# Tuning a nanobody against a putative quinol monooxygenase

The nanobody covered a patch of helices on a putative quinol monooxygenase from Solirubrobacterales, along with the loop and strand that follow them. This surface mixed nonpolar side chains with glycines, prolines and several polar or charged residues.

Target sequence: MTPSAQVVVTAIVNVKPEARDEALAALTTGIEGTHGEEGCIAYALHEDTNQPARFVIVEKWATQAALEAHGQADHLKAMFAVVGPLLTEPPTIVFTQPLPVGDEDKSTI

Starting nanobody: EVQLVESGGGLVQAGESLRLSCAASGSDFIILAMGWYRQPPGKQREGVAAIDWNGKTTYAESVKGRFAISKANAKNTVYLQMNSLRPEDTAVYYCKVEALYGTYWGQGTQVTVSS

Backbone model:
């Protein structure tokens, strides 16, 4: 198994509605740190259009090793220290690899 | 690298109590949940109890009211207090740690409850 396969991660982060802006500020700081990490191809914050304070982060990492290093980063720990108590439920995190089917331009992110 | 160290197993008589502990050591990382699974002789591994980062607990129906899970956040340690033990609680008990970006298992500790 080669470690060169890119990893795409989707994380769903449900925050108490009253804490949305506090969570967003902490997420913003953590994401700024994450964009500086080696192997971070994309780390993109989204919010559910039908549920305020339900955040979705779409991530793309060059290698599994880069993703593993991210999981131990100080800025991620600092972010979770603020966001963790604000969550309504555990984060949902799905680790994937691309299955490039169909049109090449539309089948990877 | 994360290492999980279980302790507290042993041989006891039905009706007695044991307290299991599991310490997570190694890299500092975000722990979402800690818990206990068990594998009875000749059976598949099954969930026993879990506790999340907010302290919310869950239990298998077979242990509710008899077992209590708790944690010490400063020590990254989870405990399982097992009261009113029954022979059917005999199993290898495994610690499980769910970190933000990984899942880890302990080596297991034997609990044997004689009738």
């Amino acid at each position: 198994m080669t470690p060169s396969a890119q990893v795409v991660v989707t994380a769903i982060v449900n925050v108490k509605p009253e804490a949305r802006d506090e969570a967003l500020a902490a997420l913003t700081t953590g994401i700024e740190g994450t964009h500086g990490e080696e192997g971070c191809i994309a780390y993109a914050l989204h919010e559910d259009t039908n549920q305020p304070a339900r955040f979705v982060i779409v991530e793309k990492w060059a290698t599994q090793a880069a993703l593993e290093a991210h999981g131990q980063a100080d800025h991620l720990k600092a972010m979770f220290a603020v966001v963790g108590p604000l969550l309504t439920e555990p984060p949902t995190i799905v680790f994937t690899q691309p299955l490039p089917v169909g049109d090449e331009d539309k089948s990877t992110i | 690298e994360v290492q999980l160290v279980e302790s507290g197993g042993g041989l006891v008589q039905a009706g007695e109590s044991l307290r299991l502990s599991c310490a997570a050591s190694g890299s500092d990382f975000i722990i979402l949940a800690m818990g206990w699974y068990r594998q009875p002789p000749g059976k598949q591994r099954e969930g026993v109890a879990a506790i999340d980062w907010n302290g919310k607990t869950t239990y298998a129906e077979s242990v509710k009211g008899r077992f209590a899970i708790s944690k010490a956040n400063a020590k990254n340690t989870v405990y399982l207090q097992m009261n009113s033990l029954r022979p059917e609680d005999t199993a290898v008990y495994y610690c499980k740690v769910e970190a933000l970006y990984g899942t880890y298992w302990g080596q297991g500790t034997q609990v044997t409850v004689s009738s």

Every structure and outcome here reflects a computational model's judgment of the interface, and none was measured in a laboratory. Each candidate was made from the best design so far, called the reference, and compared with it. Mutations always belong to the binder, and numbering runs sequentially along each chain rather than following an antibody scheme.

## CDR1 and CDR3 against the helices

I30T/L32N ranked far worse than the starting design. In the reference's CDR1, I30 lay against target L76, K77 and F80, and L32 against target F80 and P91. The candidate could not be placed reliably on the target. Polar side chains probably suited this largely greasy patch poorly, though the two mutations' effects could not be separated.

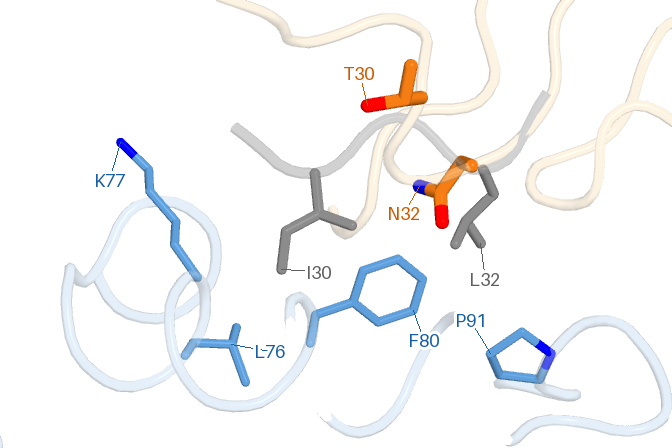
I30T/L32N overlaid on the reference pose near target L76, K77, F80 and P91, with old side chains gray, new ones orange and target residues blue. These views use one predicted model apiece and draw its polar contacts as dashes; some don't hold up in repeat predictions, and the text doesn't count them.

S27K/Y101R was predicted to be strongly deleterious. Binder S27 had only grazed target Q72, whereas Y101 in CDR3 had hydrogen-bonded to target E59 and H70 and nestled among L67, G71, L76, I93 and F95. No dependable binding mode emerged. Burying arginine's charge among nonpolar residues was a plausible cause, although the lysine may have contributed.

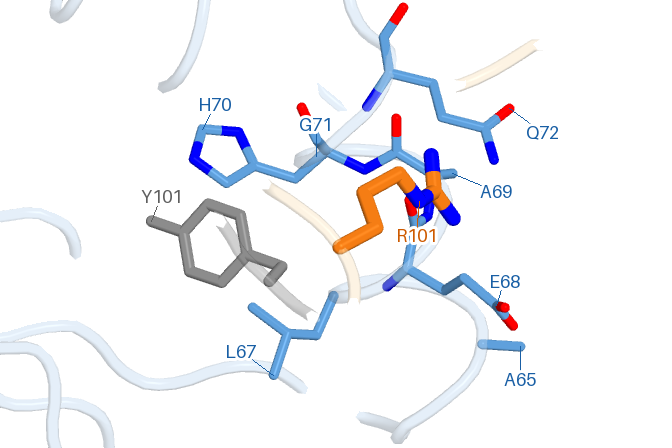
Y101R overlaid on the reference pose near target L67, E68, H70 and G71.

## CDR2 at the end of a helix

With N54K, predicted affinity increased. Binder N54 had only skimmed target G84, P85 and L87, but the lysine rested on P85 and hydrogen-bonded to the backbone of L87. Its greater length apparently let it lay carbon atoms against the proline while reaching a backbone oxygen. This candidate became the reference.

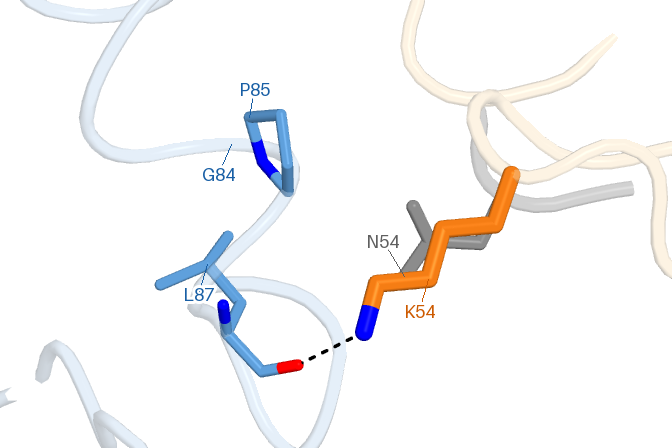
N54K beside target G84, P85 and L87.

## The loops between helix and strand

L100I/Y101M was predicted to be neutral and was not kept. Binder L100 had touched target L76 and I93, while isoleucine reached only I93. At binder position 101, methionine retained target L67, G71 and F95 but gave up L76 and H70, including the hydrogen bond to H70. A new hydrogen bond from binder S27 to target Q72 may have offset some losses.

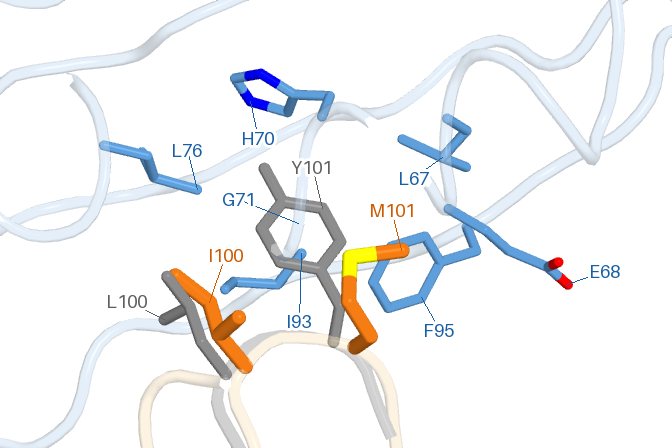
L100I/Y101M among target L67, H70, G71, L76, I93 and F95.

A99T/L100I was computed to be unfavorable. Neither alanine nor threonine at binder position 99 made a lasting target contact, and I100 again held target I93 while losing L76. That loss offered a possible explanation, but an indirect effect of threonine on the loop could not be excluded.

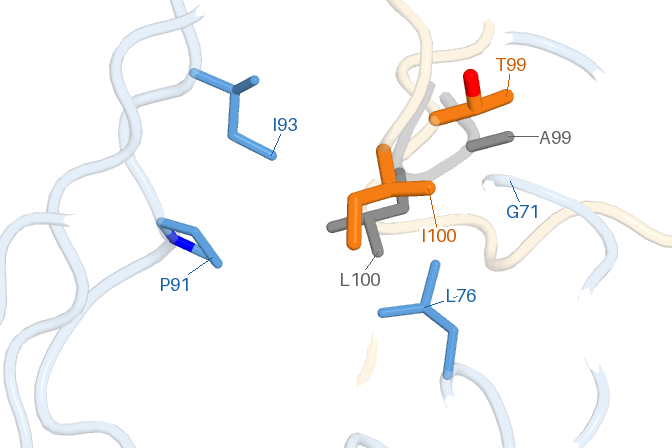
A99T/L100I near target G71, L76, P91 and I93.

Predicted affinity decreased with F29V/L32Y. Binder position 29 met the target only faintly with either side chain. At position 32, tyrosine exchanged leucine's contacts with target F80 and P91 for P90, while binder L100 picked up F80. The larger ring may have fitted leucine's space badly, though valine could have shared the blame.

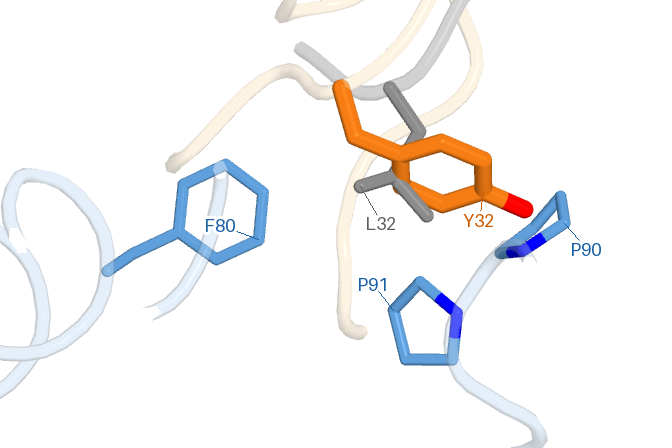
L32Y beside target F80, P90 and P91.

W53T/Y101L was predicted to be very harmful. Binder W53 had spread across target F80, G84, L87 and P90 and hydrogen-bonded to the G84 backbone, while binder Y101 had filled the site around target L67 and F95. The candidate had no trustworthy pose. Shrinking both aromatic residues probably removed too much packing from separate parts of the interface.

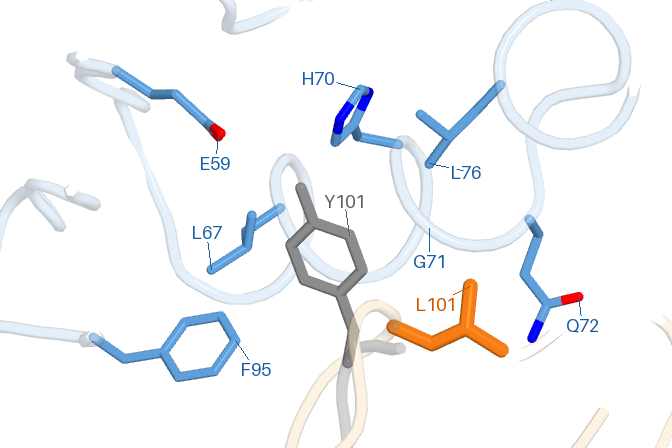
Y101L with target L67, H70, G71, L76 and F95.

On its own, L32T ranked worse. Threonine still met target F80 but no longer reached P91, as leucine had. This suggested that the position needed enough nonpolar length to bridge the phenylalanine and proline rings.

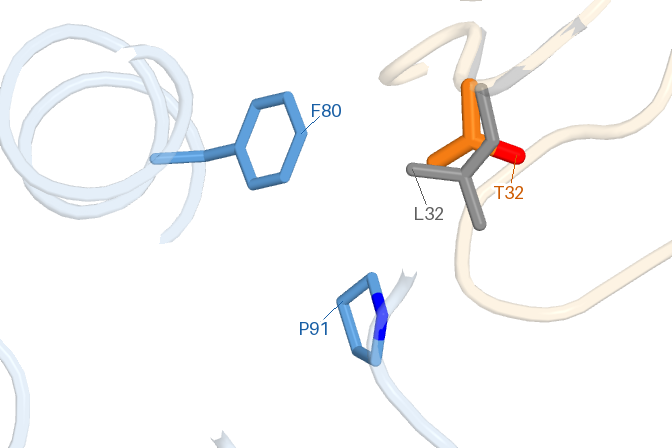
L32T next to target F80 and P91.

K54N/A99G was predicted to be deleterious. Restoring asparagine removed the hydrogen bond to target L87 and left only glancing contact with G84 and P85. Binder position 99 still did not engage the target. Since N54K alone had helped, its reversal probably explained at least part of the decline, and glycine may also have loosened CDR3.

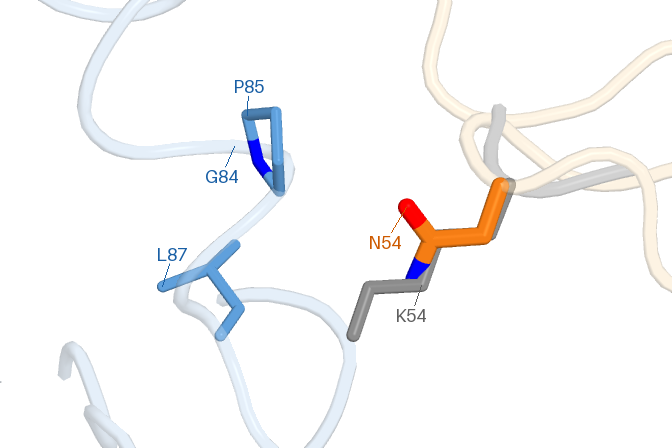
K54N beside target G84, P85 and L87.

## CDR3 and the surface around target L67

For A99T/Y101M, predicted affinity increased greatly, and both mutations entered the reference. Methionine lost tyrosine's contacts with target H70 and L76, kept L67, G71 and F95, and added E68. Binder T99 had no consistent target partner. In CDR1, binder D28 gained a backbone hydrogen bond to target Q72, and binder F29 settled against target G71. The flexible methionine may have allowed both loops to seat more closely on the helix.

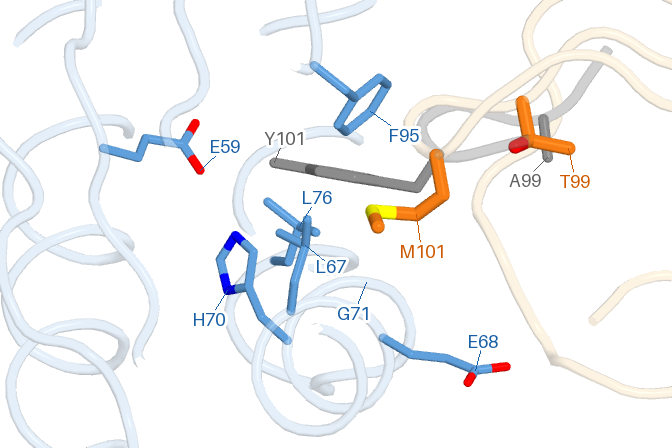
A99T/Y101M near target L67, E68, H70, G71 and F95.

The reversion M101Y ranked far worse. Tyrosine touched target L67, G71 and F95 but not E68, and the backbone hydrogen bond of binder D28 moved from target Q72 to K77. Because T99 stayed in place, this candidate isolated the advantage of methionine in that background. It also showed that a CDR3 mutation could alter the modelled contacts of CDR1.

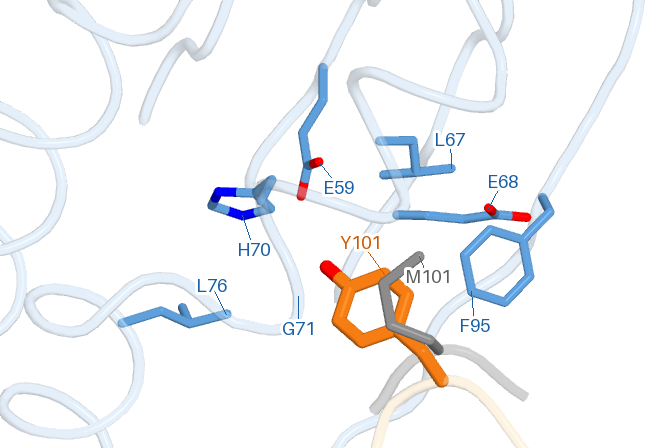
M101Y near target L67, E68, H70, G71 and F95.

## CDR1 and CDR2 around target Q72 and F80

F29L/W53V was computed to be highly unfavorable. Binder F29 had leaned on target G71 and Q72, and binder W53 had covered target F80, G84, L87 and P90. The candidate's placement was too uncertain to read new contacts. Valine offers neither tryptophan's broad face nor its side-chain hydrogen bond donor, which probably mattered, although F29L was not tested separately.

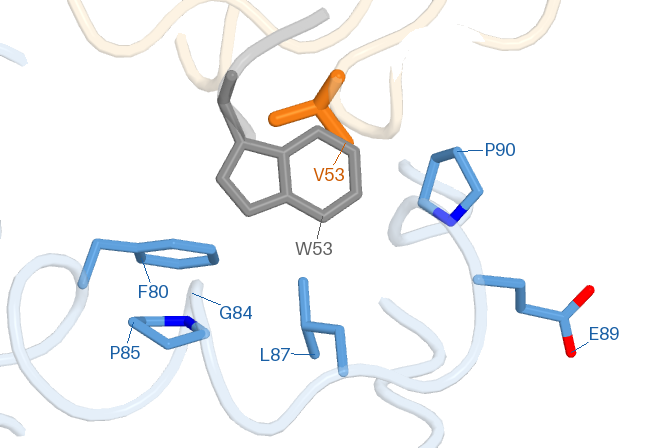
W53V with target F80, G84, L87 and P90.

Predicted affinity decreased sharply with S27W/I30L. Binder S27 had made only marginal contact with target Q72, while binder I30 had fitted against target L76, K77 and F80. No convincing complex was obtained. Tryptophan might have crowded the rim, or leucine's different branching might have spoiled the fit despite its similar chemistry.

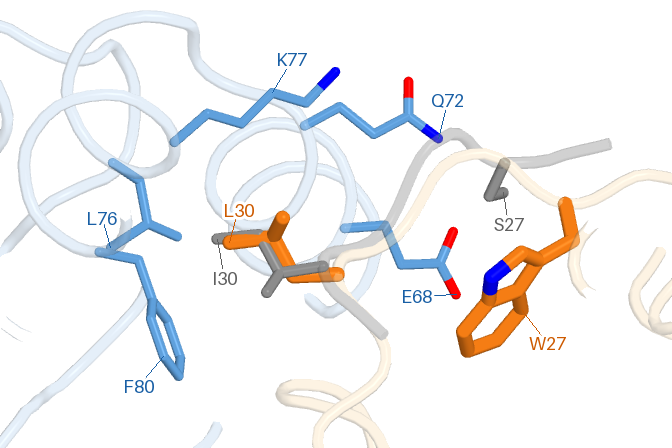
S27W/I30L with target Q72, L76, K77 and F80.

F29V alone was predicted to be harmful. Valine merely brushed target G71 and Q72, where phenylalanine had packed. Binder D28 also lost its backbone hydrogen bond to target Q72, and binder M101 lost target F95. Glycine leaves a helix surface open to a flat ring, and a ring there apparently steadied the neighboring contacts.

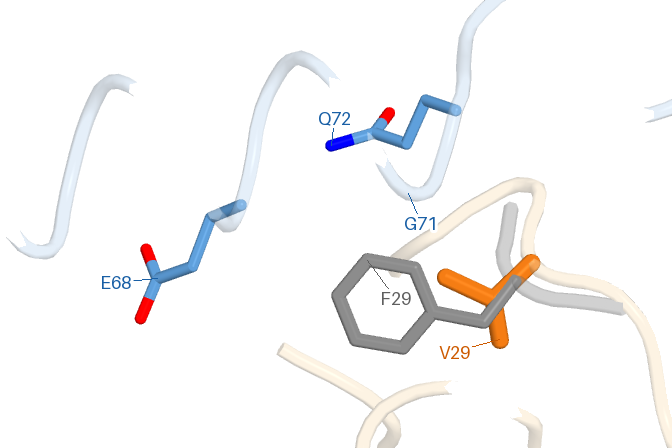
F29V beside target E68, G71 and Q72.

## The surface shared by CDR1 and CDR3

I30D/L100I was predicted to be severely deleterious. Binder I30 and L100 had both touched target L76, with I30 also meeting K77 and F80 and L100 meeting I93. The candidate lacked a reliable pose. Earlier candidates carrying L100I had kept theirs, so the likelier cause was aspartate's charge against L76 and F80, even with K77 nearby.

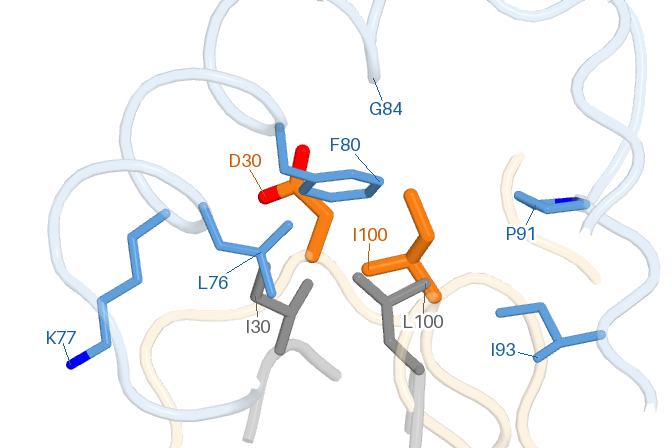
I30D/L100I with target L76, K77, F80 and I93.

L32F/M101I ranked much worse. Binder F32 left target F80 and lay against P90, P91 and I93, while binder I101 kept target L67 and G71 but lost E68 and F95. The hydrogen bond between binder D28 and target Q72 disappeared too. New contacts from binder W53 to target E89 and binder L100 to target F80 did not compensate. Both replacements were hydrophobic, so shape was the probable problem.

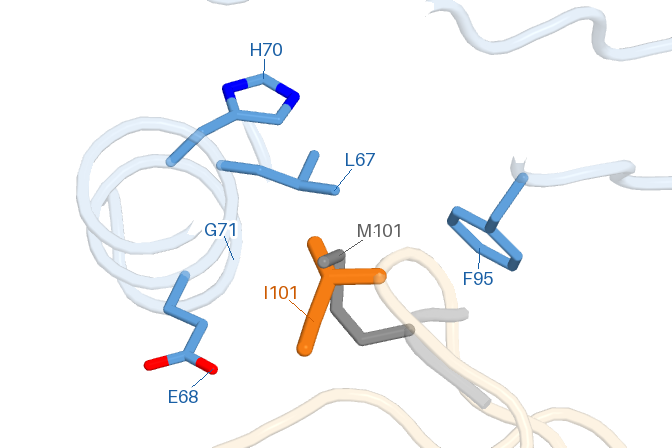
M101I among target L67, E68, G71 and F95.

F29Y/L100I was computed to be favorable and became the reference. Tyrosine lay on target G71 and Q72 just as phenylalanine had, and isoleucine this time preserved both of leucine's partners, target L76 and I93. The unchanged contacts did not explain the gain, and neither mutation could be credited alone.

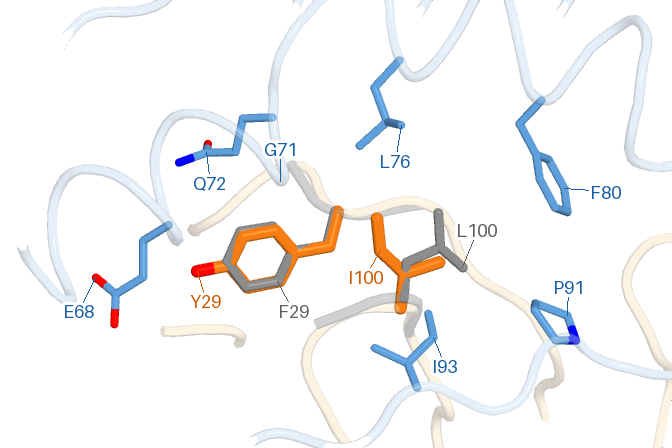
F29Y/L100I near target G71, Q72, L76 and I93.

## The whole interface

The best design carried F29Y/N54K/A99T/L100I/Y101M. It ranked far better than the start, and its interface was predicted with confidence.

Final nanobody: EVQLVESGGGLVQAGESLRLSCAASGSDYIILAMGWYRQPPGKQREGVAAIDWKGKTTYAESVKGRFAISKANAKNTVYLQMNSLRPEDTAVYYCKVETIMGTYWGQGTQVTVSS

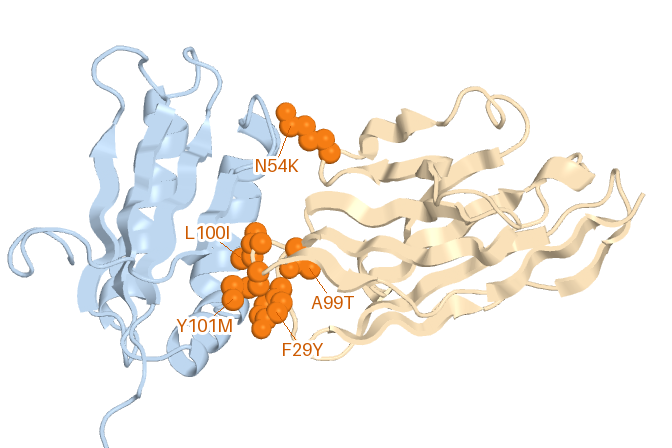
The final complex, with the target pale blue, the binder pale orange and side chains that differ from the start shown as orange spheres.

The predictions favored a closely fitted nonpolar center, with binder I30, L32 and W53 surrounding target F80 and binder I100 spanning target L76 and I93. Leucine was preferred at position 32, while the evidence for I30 and W53 came from their contacts and from paired mutations. Leucine or isoleucine could serve at position 100, depending on the rest of the design.

Around that center, they favored a flexible methionine at binder position 101 against target L67, E68, G71 and F95, at least alongside binder T99. They also favored an aromatic ring at position 29 over target G71 and Q72, and a lysine at position 54 reaching the backbone of target P85 and L87. Binder D28 completed the final rim with a backbone hydrogen bond to target Q72 and a salt bridge to K77.

The predictions argued against polar or charged residues at binder positions 30 and 32, bulky rings at 32, smaller side chains at 29 and 53, and arginine or branched aliphatic residues at 101, although most of these were tried only in pairs. On this surface, predicted affinity appeared to depend on the length and shape of a side chain as well as its hydrophobicity.